The target is a MmcQ/YjbR family DNA-binding protein from Leuconostoc.

Target sequence: MKRFESFGNQLPHAKVYYRIDWETVYFDLDGKMFGLMSPKADNNTLLTLKGDPEANIIMRELYNDVIPGYHTNKKHWNSIRLNTTELSDTEVEKMIKKSYDLVWLNLPQSVKDRLRNGA

Starting nanobody, numbered sequentially along the chain: QVQLVESGGGLVQAGGSLRLSCAASGRGVSEAPFGWFRQAPGKERDIVAAISGFNGNTYYADSVKGRFTISRDNAKNTVYLQMNSLKPEDTAVYYCNAVNLTYSGSGYYSSWGQGTQVTVSS

All structures and effects on binding described here come from computational prediction, not from laboratory measurement.

## Variant 1: P33T

With P33T, predicted affinity is compromised. In the starting design, P33 of CDR1 rests against target M59. Threonine only grazes target I58 and L62, and framework residues F37 and I47 lose touch with target I57, although binder L101 now reaches M59. Proline's compact, nonpolar ring probably suits this hydrophobic helix face better than a side chain bearing a hydroxyl. P33 stays.

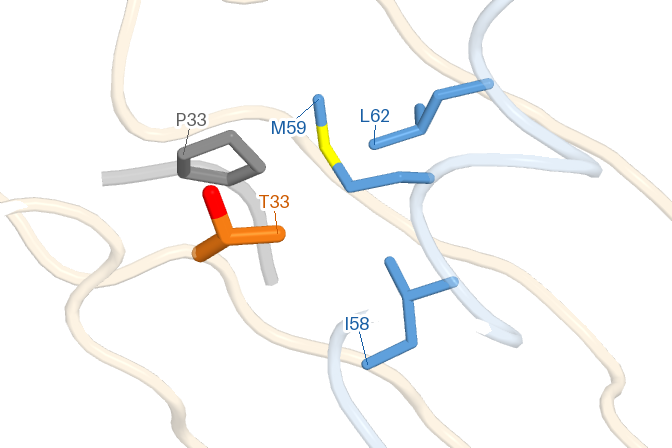
P33T beside target I58, M59 and L62, with the old side chain in gray, the new one in orange and target residues in blue. Here and below, any dashes link polar atoms that lie close in one sampled model; a bond that most other predictions lack is treated as absent in the text.

## Variant 2: N57R/L101F

Against the starting design, N57R/L101F likely wins on binding. In CDR2, N57 hardly reached the target. Arginine lies against target L62, hydrogen-bonds to its backbone and to N64, and forms a salt bridge with E86. In CDR3, phenylalanine keeps leucine's contacts with target K94 and M95 and adds M59 and E91, bridging two helices.

The pose shifts, bringing binder Y108 onto target A55 and the D52 backbone. Both edits make chemical sense, but their contributions cannot be separated. Both are carried forward in what is now the best design so far.

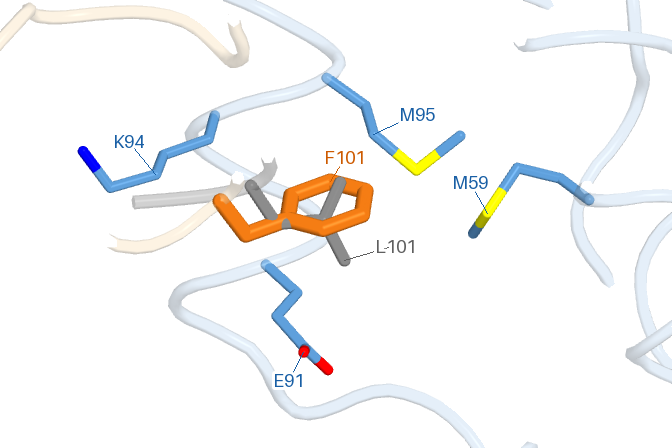
L101F with target M59, E91, K94 and M95, the old binder overlaid on the new pose.

## Variant 3: T102Y/S110N

With T102Y/S110N applied, binding is predicted to stay about the same. Both sites are in CDR3. T102 had no stable contact, and tyrosine merely brushes target K94. Asparagine gives up the hydrogen bonds that S110 made to target D52 and E54. As the pose shifts, binder E31 gains a salt bridge to target K94 while R57 loses contacts, so gains and losses may cancel. Neither edit is kept.

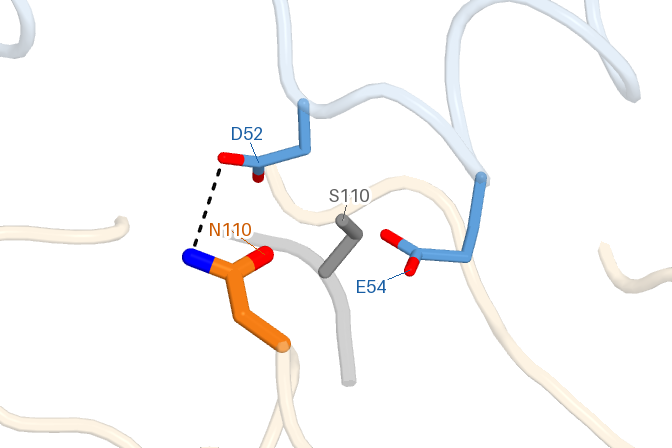
S110N with target D52 and E54, the old binder overlaid on the new pose.

## Variant 4: S52A

Comparing S52A with the best design so far, the variant is at a large disadvantage in predicted binding. S52 of CDR2 sits against target L62, which alanine scarcely reaches. That small change in contact does not explain so large a drop. Serine's hydroxyl may also help shape CDR2, and it is retained.

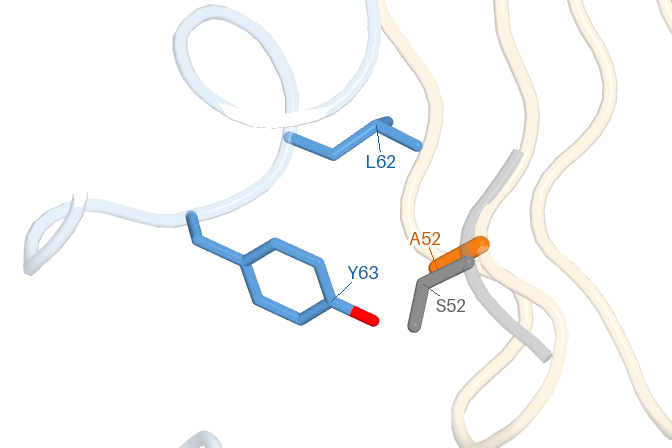
S52A beside target L62 and Y63.

## Variant 5: G107K/Y108I

Swapped into the best design so far, G107K/Y108I impairs predicted binding. In CDR3, Y108 lay against target A55, M95 and K98, hydrogen-bonded to the D52 backbone, and paired its own backbone with that of K94. In the shifted pose, isoleucine touches only target L105.

G107 skimmed target K94, K97, K98 and D101, whereas lysine finds no lasting partner. Extra positive charge may be unwelcome among those lysines, but either edit could be responsible. Both are dropped.

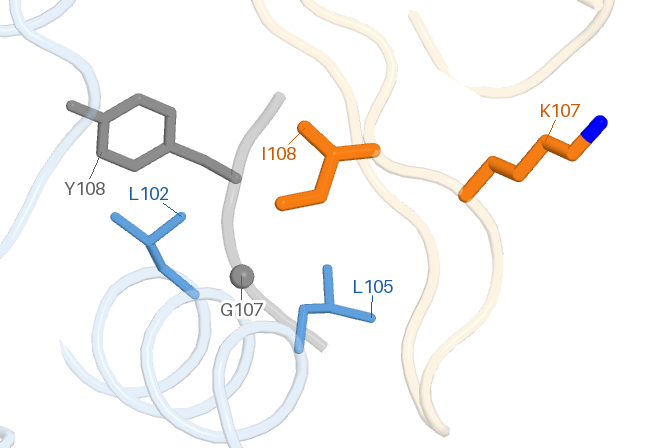
G107K/Y108I with target L102 and L105, the old binder overlaid on the new pose.

## Variant 6: S52Q/G107N

Under S52Q/G107N, expected affinity falls. Glutamine keeps serine's contact with target L62 and extends to Y63, though without a hydrogen bond. Asparagine at binder position 107 makes no stable contact. The pose moves, separating R57 from target L62 and F101 from target E91. Either larger side chain might be nudging the binder out of place, and neither is adopted.

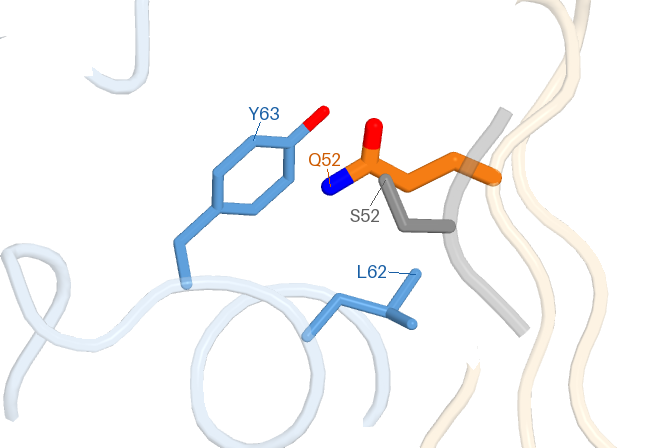
S52Q beside target L62 and Y63.

## Variant 7: Y59A/F101H

Against the best design so far, Y59A/F101H likely loses on binding by a wide margin. Y59 of CDR2 leaned on target E61, and alanine touches E61 and L62 in a shifted pose. Histidine loses all of F101's contacts and only grazes target K98. Its smaller, more polar ring is plausibly a poor match for target M59 and M95, although removing the tyrosine may also contribute. The variant is set aside.

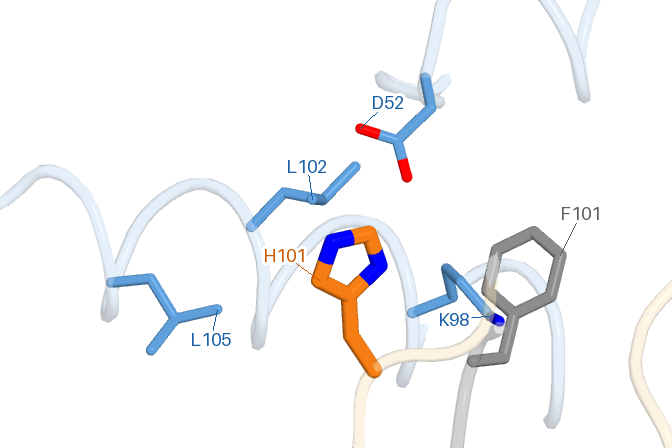
F101H with target D52, K98, L102 and L105, the old binder overlaid on the new pose.

## Variant 8: G53A

With G53A applied, predicted binding is sharply reduced. G53 of CDR2 had no persistent target contact, yet with alanine the binder cannot be placed reliably at all. Glycine permits tight spaces and backbone angles that other residues tolerate poorly, and the loop may need one of these. A residue can matter without touching the target, and G53 stays.

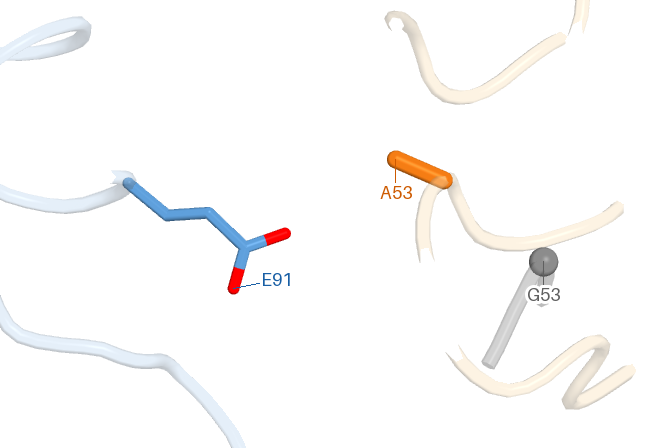
G53A near target E91.

## Variant 9: F34V/F101L

Between F34V/F101L and the best design so far, the variant comes off worse in predicted binding. Position 34 in CDR1 only brushes target I58 with either side chain. Returning binder position 101 to leucine keeps target K94 but loses M59, E91 and M95, and Y108 loses its hydrogen bond to target D52. This fits the idea that the phenyl ring fills the space better, though F34V could also disturb the nanobody's core. Both phenylalanines remain.

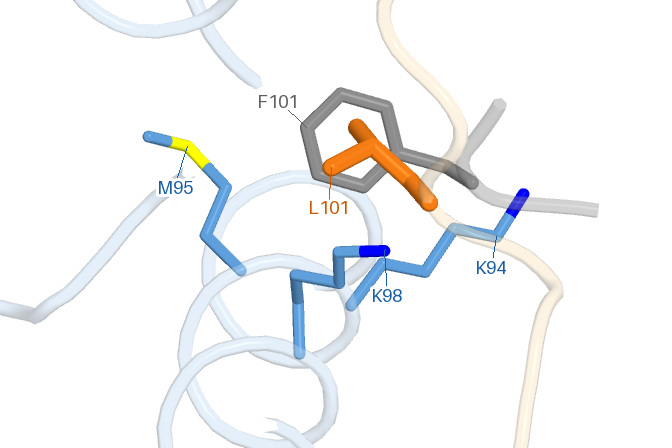
F101L with target K94, M95 and K98, the old binder overlaid on the new pose.

## Variant 10: F101I/S106L

Introducing F101I/S106L severely impairs modelled binding. Isoleucine leaves the site F101 occupied and meets target K98 instead. S106 of CDR3 touched and hydrogen-bonded to target K97, whereas leucine has no side-chain polar group and just grazes target L105. The pose shifts, loosening framework contacts with target E54 and I57. Hydrophobicity alone seems no substitute for shape and polar pairing, and both edits are discarded.

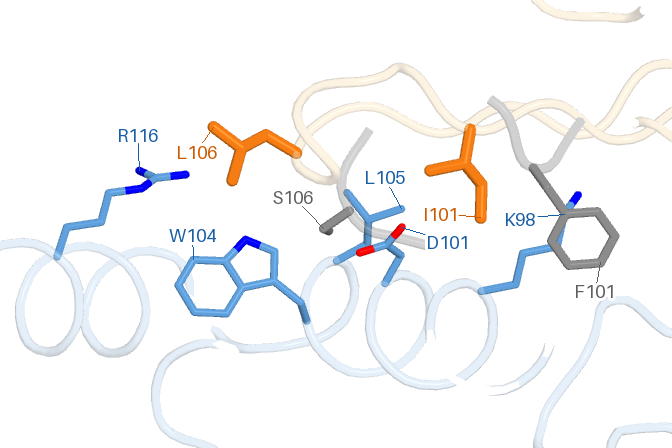
F101I/S106L with target K98, D101, W104, L105 and R116, the old binder overlaid on the new pose.

## Variant 11: G35I/Y108V

For G35I/Y108V, predicted affinity is badly compromised. Isoleucine at CDR1 position 35 presses on target I58, which glycine hardly touched, but in the shifted pose binder F37 loses I58 and E54. The added bulk may displace an existing contact. Valine at binder position 108 touches target D52 and A55, but lacks tyrosine's hydrogen bonds and its reach to M95 and K98. Neither edit is kept.

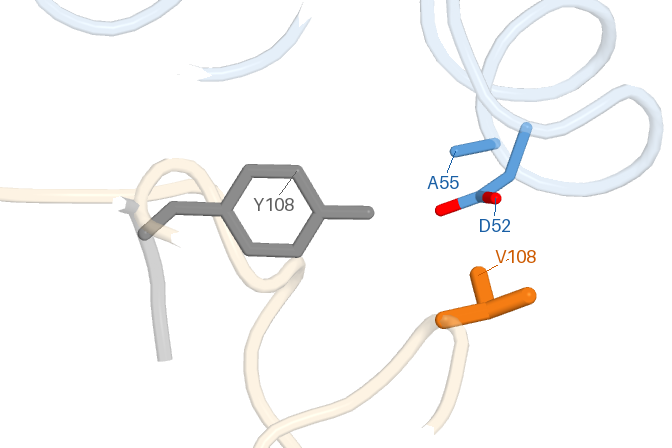
Y108V with target D52 and A55, the old binder overlaid on the new pose.

## Variant 12: F54N/F101G

Against the best design so far, F54N/F101G likely loses heavily on binding. F54 of CDR2 rested on target Y63 and E86, while F101 spanned the two target helices. With both rings gone, no dependable pose emerges, so there are no new contacts to read. Either loss might be enough, and the pair is rejected.

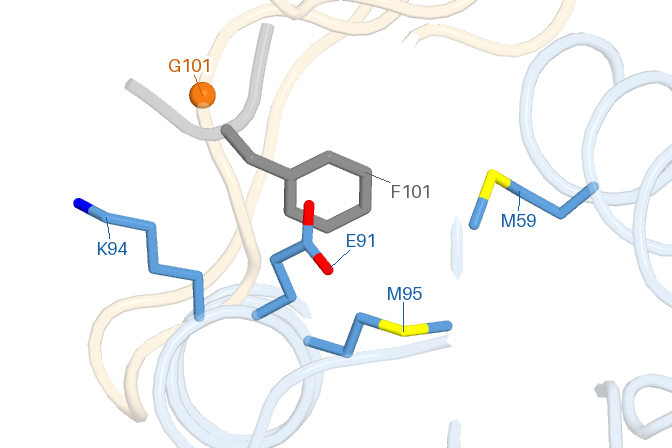
F101G with target M59, E91, K94 and M95, the variant overlaid on the earlier design's pose.

## Variant 13: Y108I

With Y108I alone, binding is expected to weaken. Isoleucine makes no sustained contact, forfeiting tyrosine's hold on target D52, A55, K94, M95 and K98. Binder N97 also lets go of target E54 and I58. This edit could therefore account for the decline in variant 5 without G107K. Like valine, isoleucine is short and branched, and the site appears to want a long ring with a polar tip. Y108 stays.

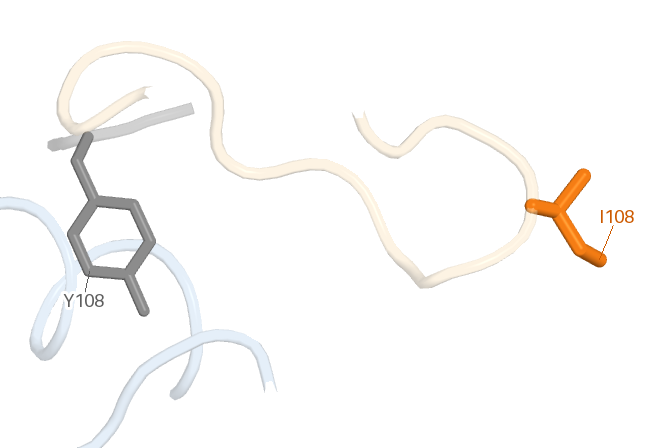
Y108I, with the old binder overlaid on the new pose and no target residue near enough to draw.

## Variant 14: F34L/G107S

Comparing F34L/G107S with the best design so far, the variant falls far behind in predicted binding. Leucine at binder position 34 grazes target I58, just as phenylalanine did. Serine at 107 leaves glycine's place beside the target lysines and brushes L105. The pose shifts, and F37, I47 and R57 of the binder all lose contacts. Since neither edited residue had much direct contact, altered core packing or loop shape is a plausible cause. Both edits are dropped.

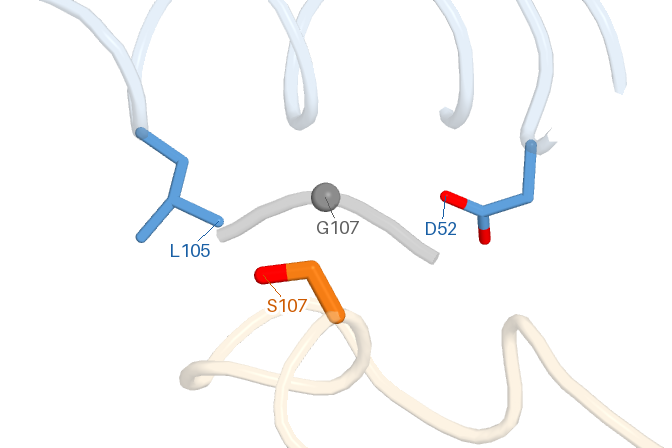
G107S with target D52 and L105, the old binder overlaid on the new pose.

## Variant 15: F54N

Swapped in alone, F54N greatly impairs predicted binding. The ring's contacts with target Y63 and E86 give way to a complex too uncertain to interpret. A small amide presumably cannot replace that broad surface, or it changes the CDR2 turn. This edit is enough to reproduce the result of variant 12, which therefore says little about F101G. F54 is retained.

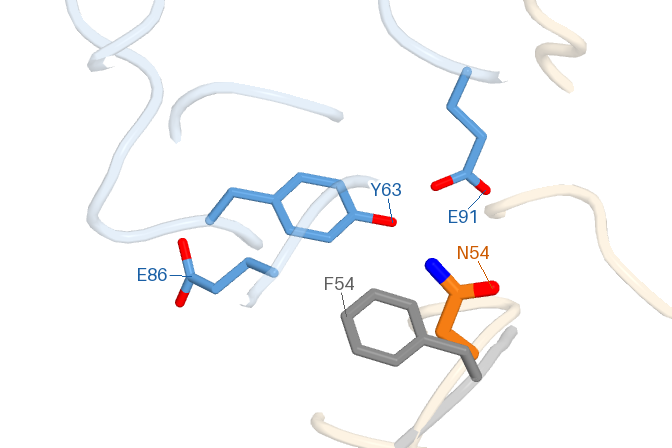
F54N with target Y63, E86 and E91, the variant overlaid on the earlier design's pose.

## Variant 16: S52N

With S52N, predicted affinity improves. Asparagine preserves serine's contact with target L62 and adds a hydrogen bond to target Y63, leaving the pose intact. Alanine offered no polar group here, and the longer glutamine, tested alongside G107N, reached Y63 without bonding to it. Asparagine seems to put its amide at a suitable distance. S52N joins N57R/L101F in the best design so far.

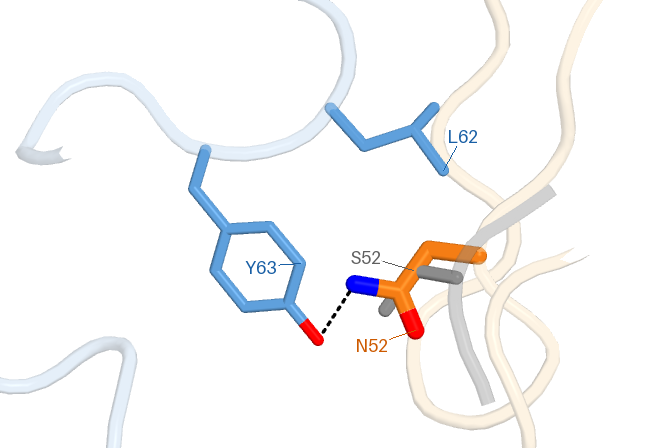
S52N beside target L62 and Y63.

## Variant 17: Y59R

Against the best design so far, Y59R likely loses a great deal of binding. Tyrosine lay against target E61, so arginine might seem a natural partner for that acid. It touches E61 and L62 but forms no salt bridge. The pose shifts, and binder P33, F37 and N97 lose target Y63, E54 and I58, respectively. With the Y59A pairing also faring poorly, the flat ring may help seat the binder. Y59 stays.

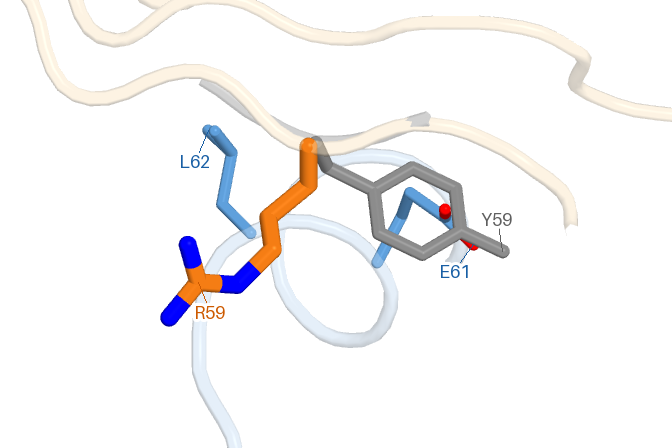
Y59R with target E61 and L62, the old binder overlaid on the new pose.

## Variant 18: I51R/G107A

With I51R/G107A applied, modelled binding is strongly reduced. Position 51 in CDR2 hardly touches target L62 before or after, but it typically faces a nanobody's core, where arginine would be costly. Alanine at binder position 107 gains a contact with target K94, while Y108 and S110 lose hydrogen bonds to target D52 and E54, respectively. Even a methyl group may disturb CDR3, though the two edits cannot be disentangled. Neither is kept.

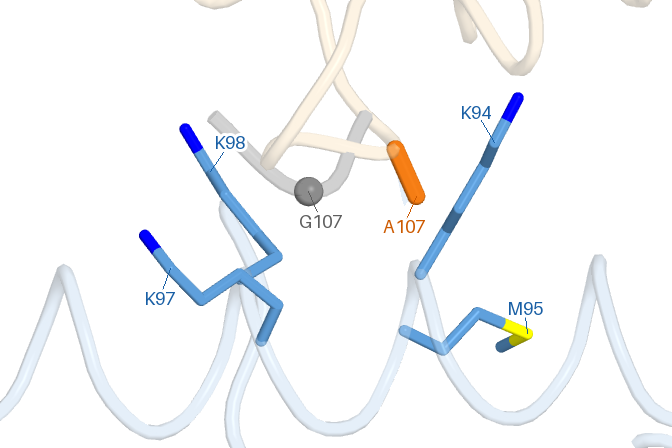
G107A beside target K94, M95, K97 and K98.

## What the target asks of a binder

The best design overall carries S52N/N57R/L101F. It has a confidently modelled interface and is predicted to bind far better than the starting nanobody.

Final sequence: QVQLVESGGGLVQAGGSLRLSCAASGRGVSEAPFGWFRQAPGKERDIVAAINGFNGRTYYADSVKGRFTISRDNAKNTVYLQMNSLKPEDTAVYYCNAVNFTYSGSGYYSSWGQGTQVTVSS

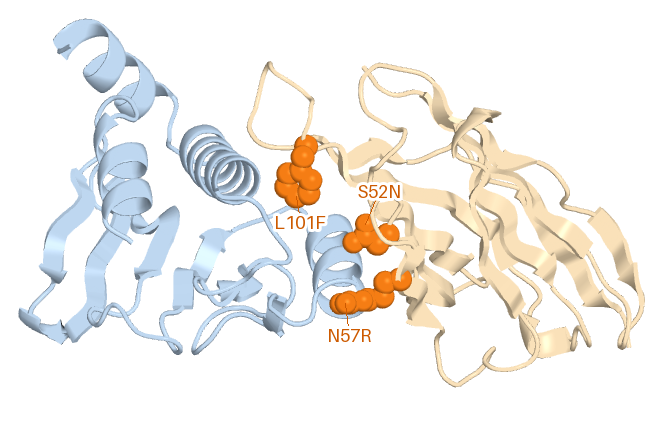
The whole final complex, with the target in pale blue, the binder in pale orange and the side chains that differ from the start as orange spheres.

The predictions favor nonpolar cover for the target helix bearing A55, I57, I58, M59 and L62, supplied by binder P33, F37, I47, A50 and V99, with Y59 lying against target E61. They also favor aromatic rings reaching across to the helix containing target K94 and M95: phenylalanine at binder position 101, and tyrosine at 108, which also hydrogen-bonds to the target D52 backbone.

Around that center, they favor polar side chains of suitable length. Binder N52 bonds to target Y63, and R57 to the L62 backbone and E86. Binder S106 pairs with target D101 in the final model, and S110 with D52 and E54, although S110 was replaced in one paired variant at no clear net cost.

The predictions argue against shrinking the binder's aromatics, including F54, even though it is not among the final model's main contacts. They also discourage adding a charge merely because an opposite one is near, as with Y59R. Binder G53 is best left alone. So, more tentatively, are F34, G35, I51 and G107, which were changed only in pairs but always with a loss in predicted binding.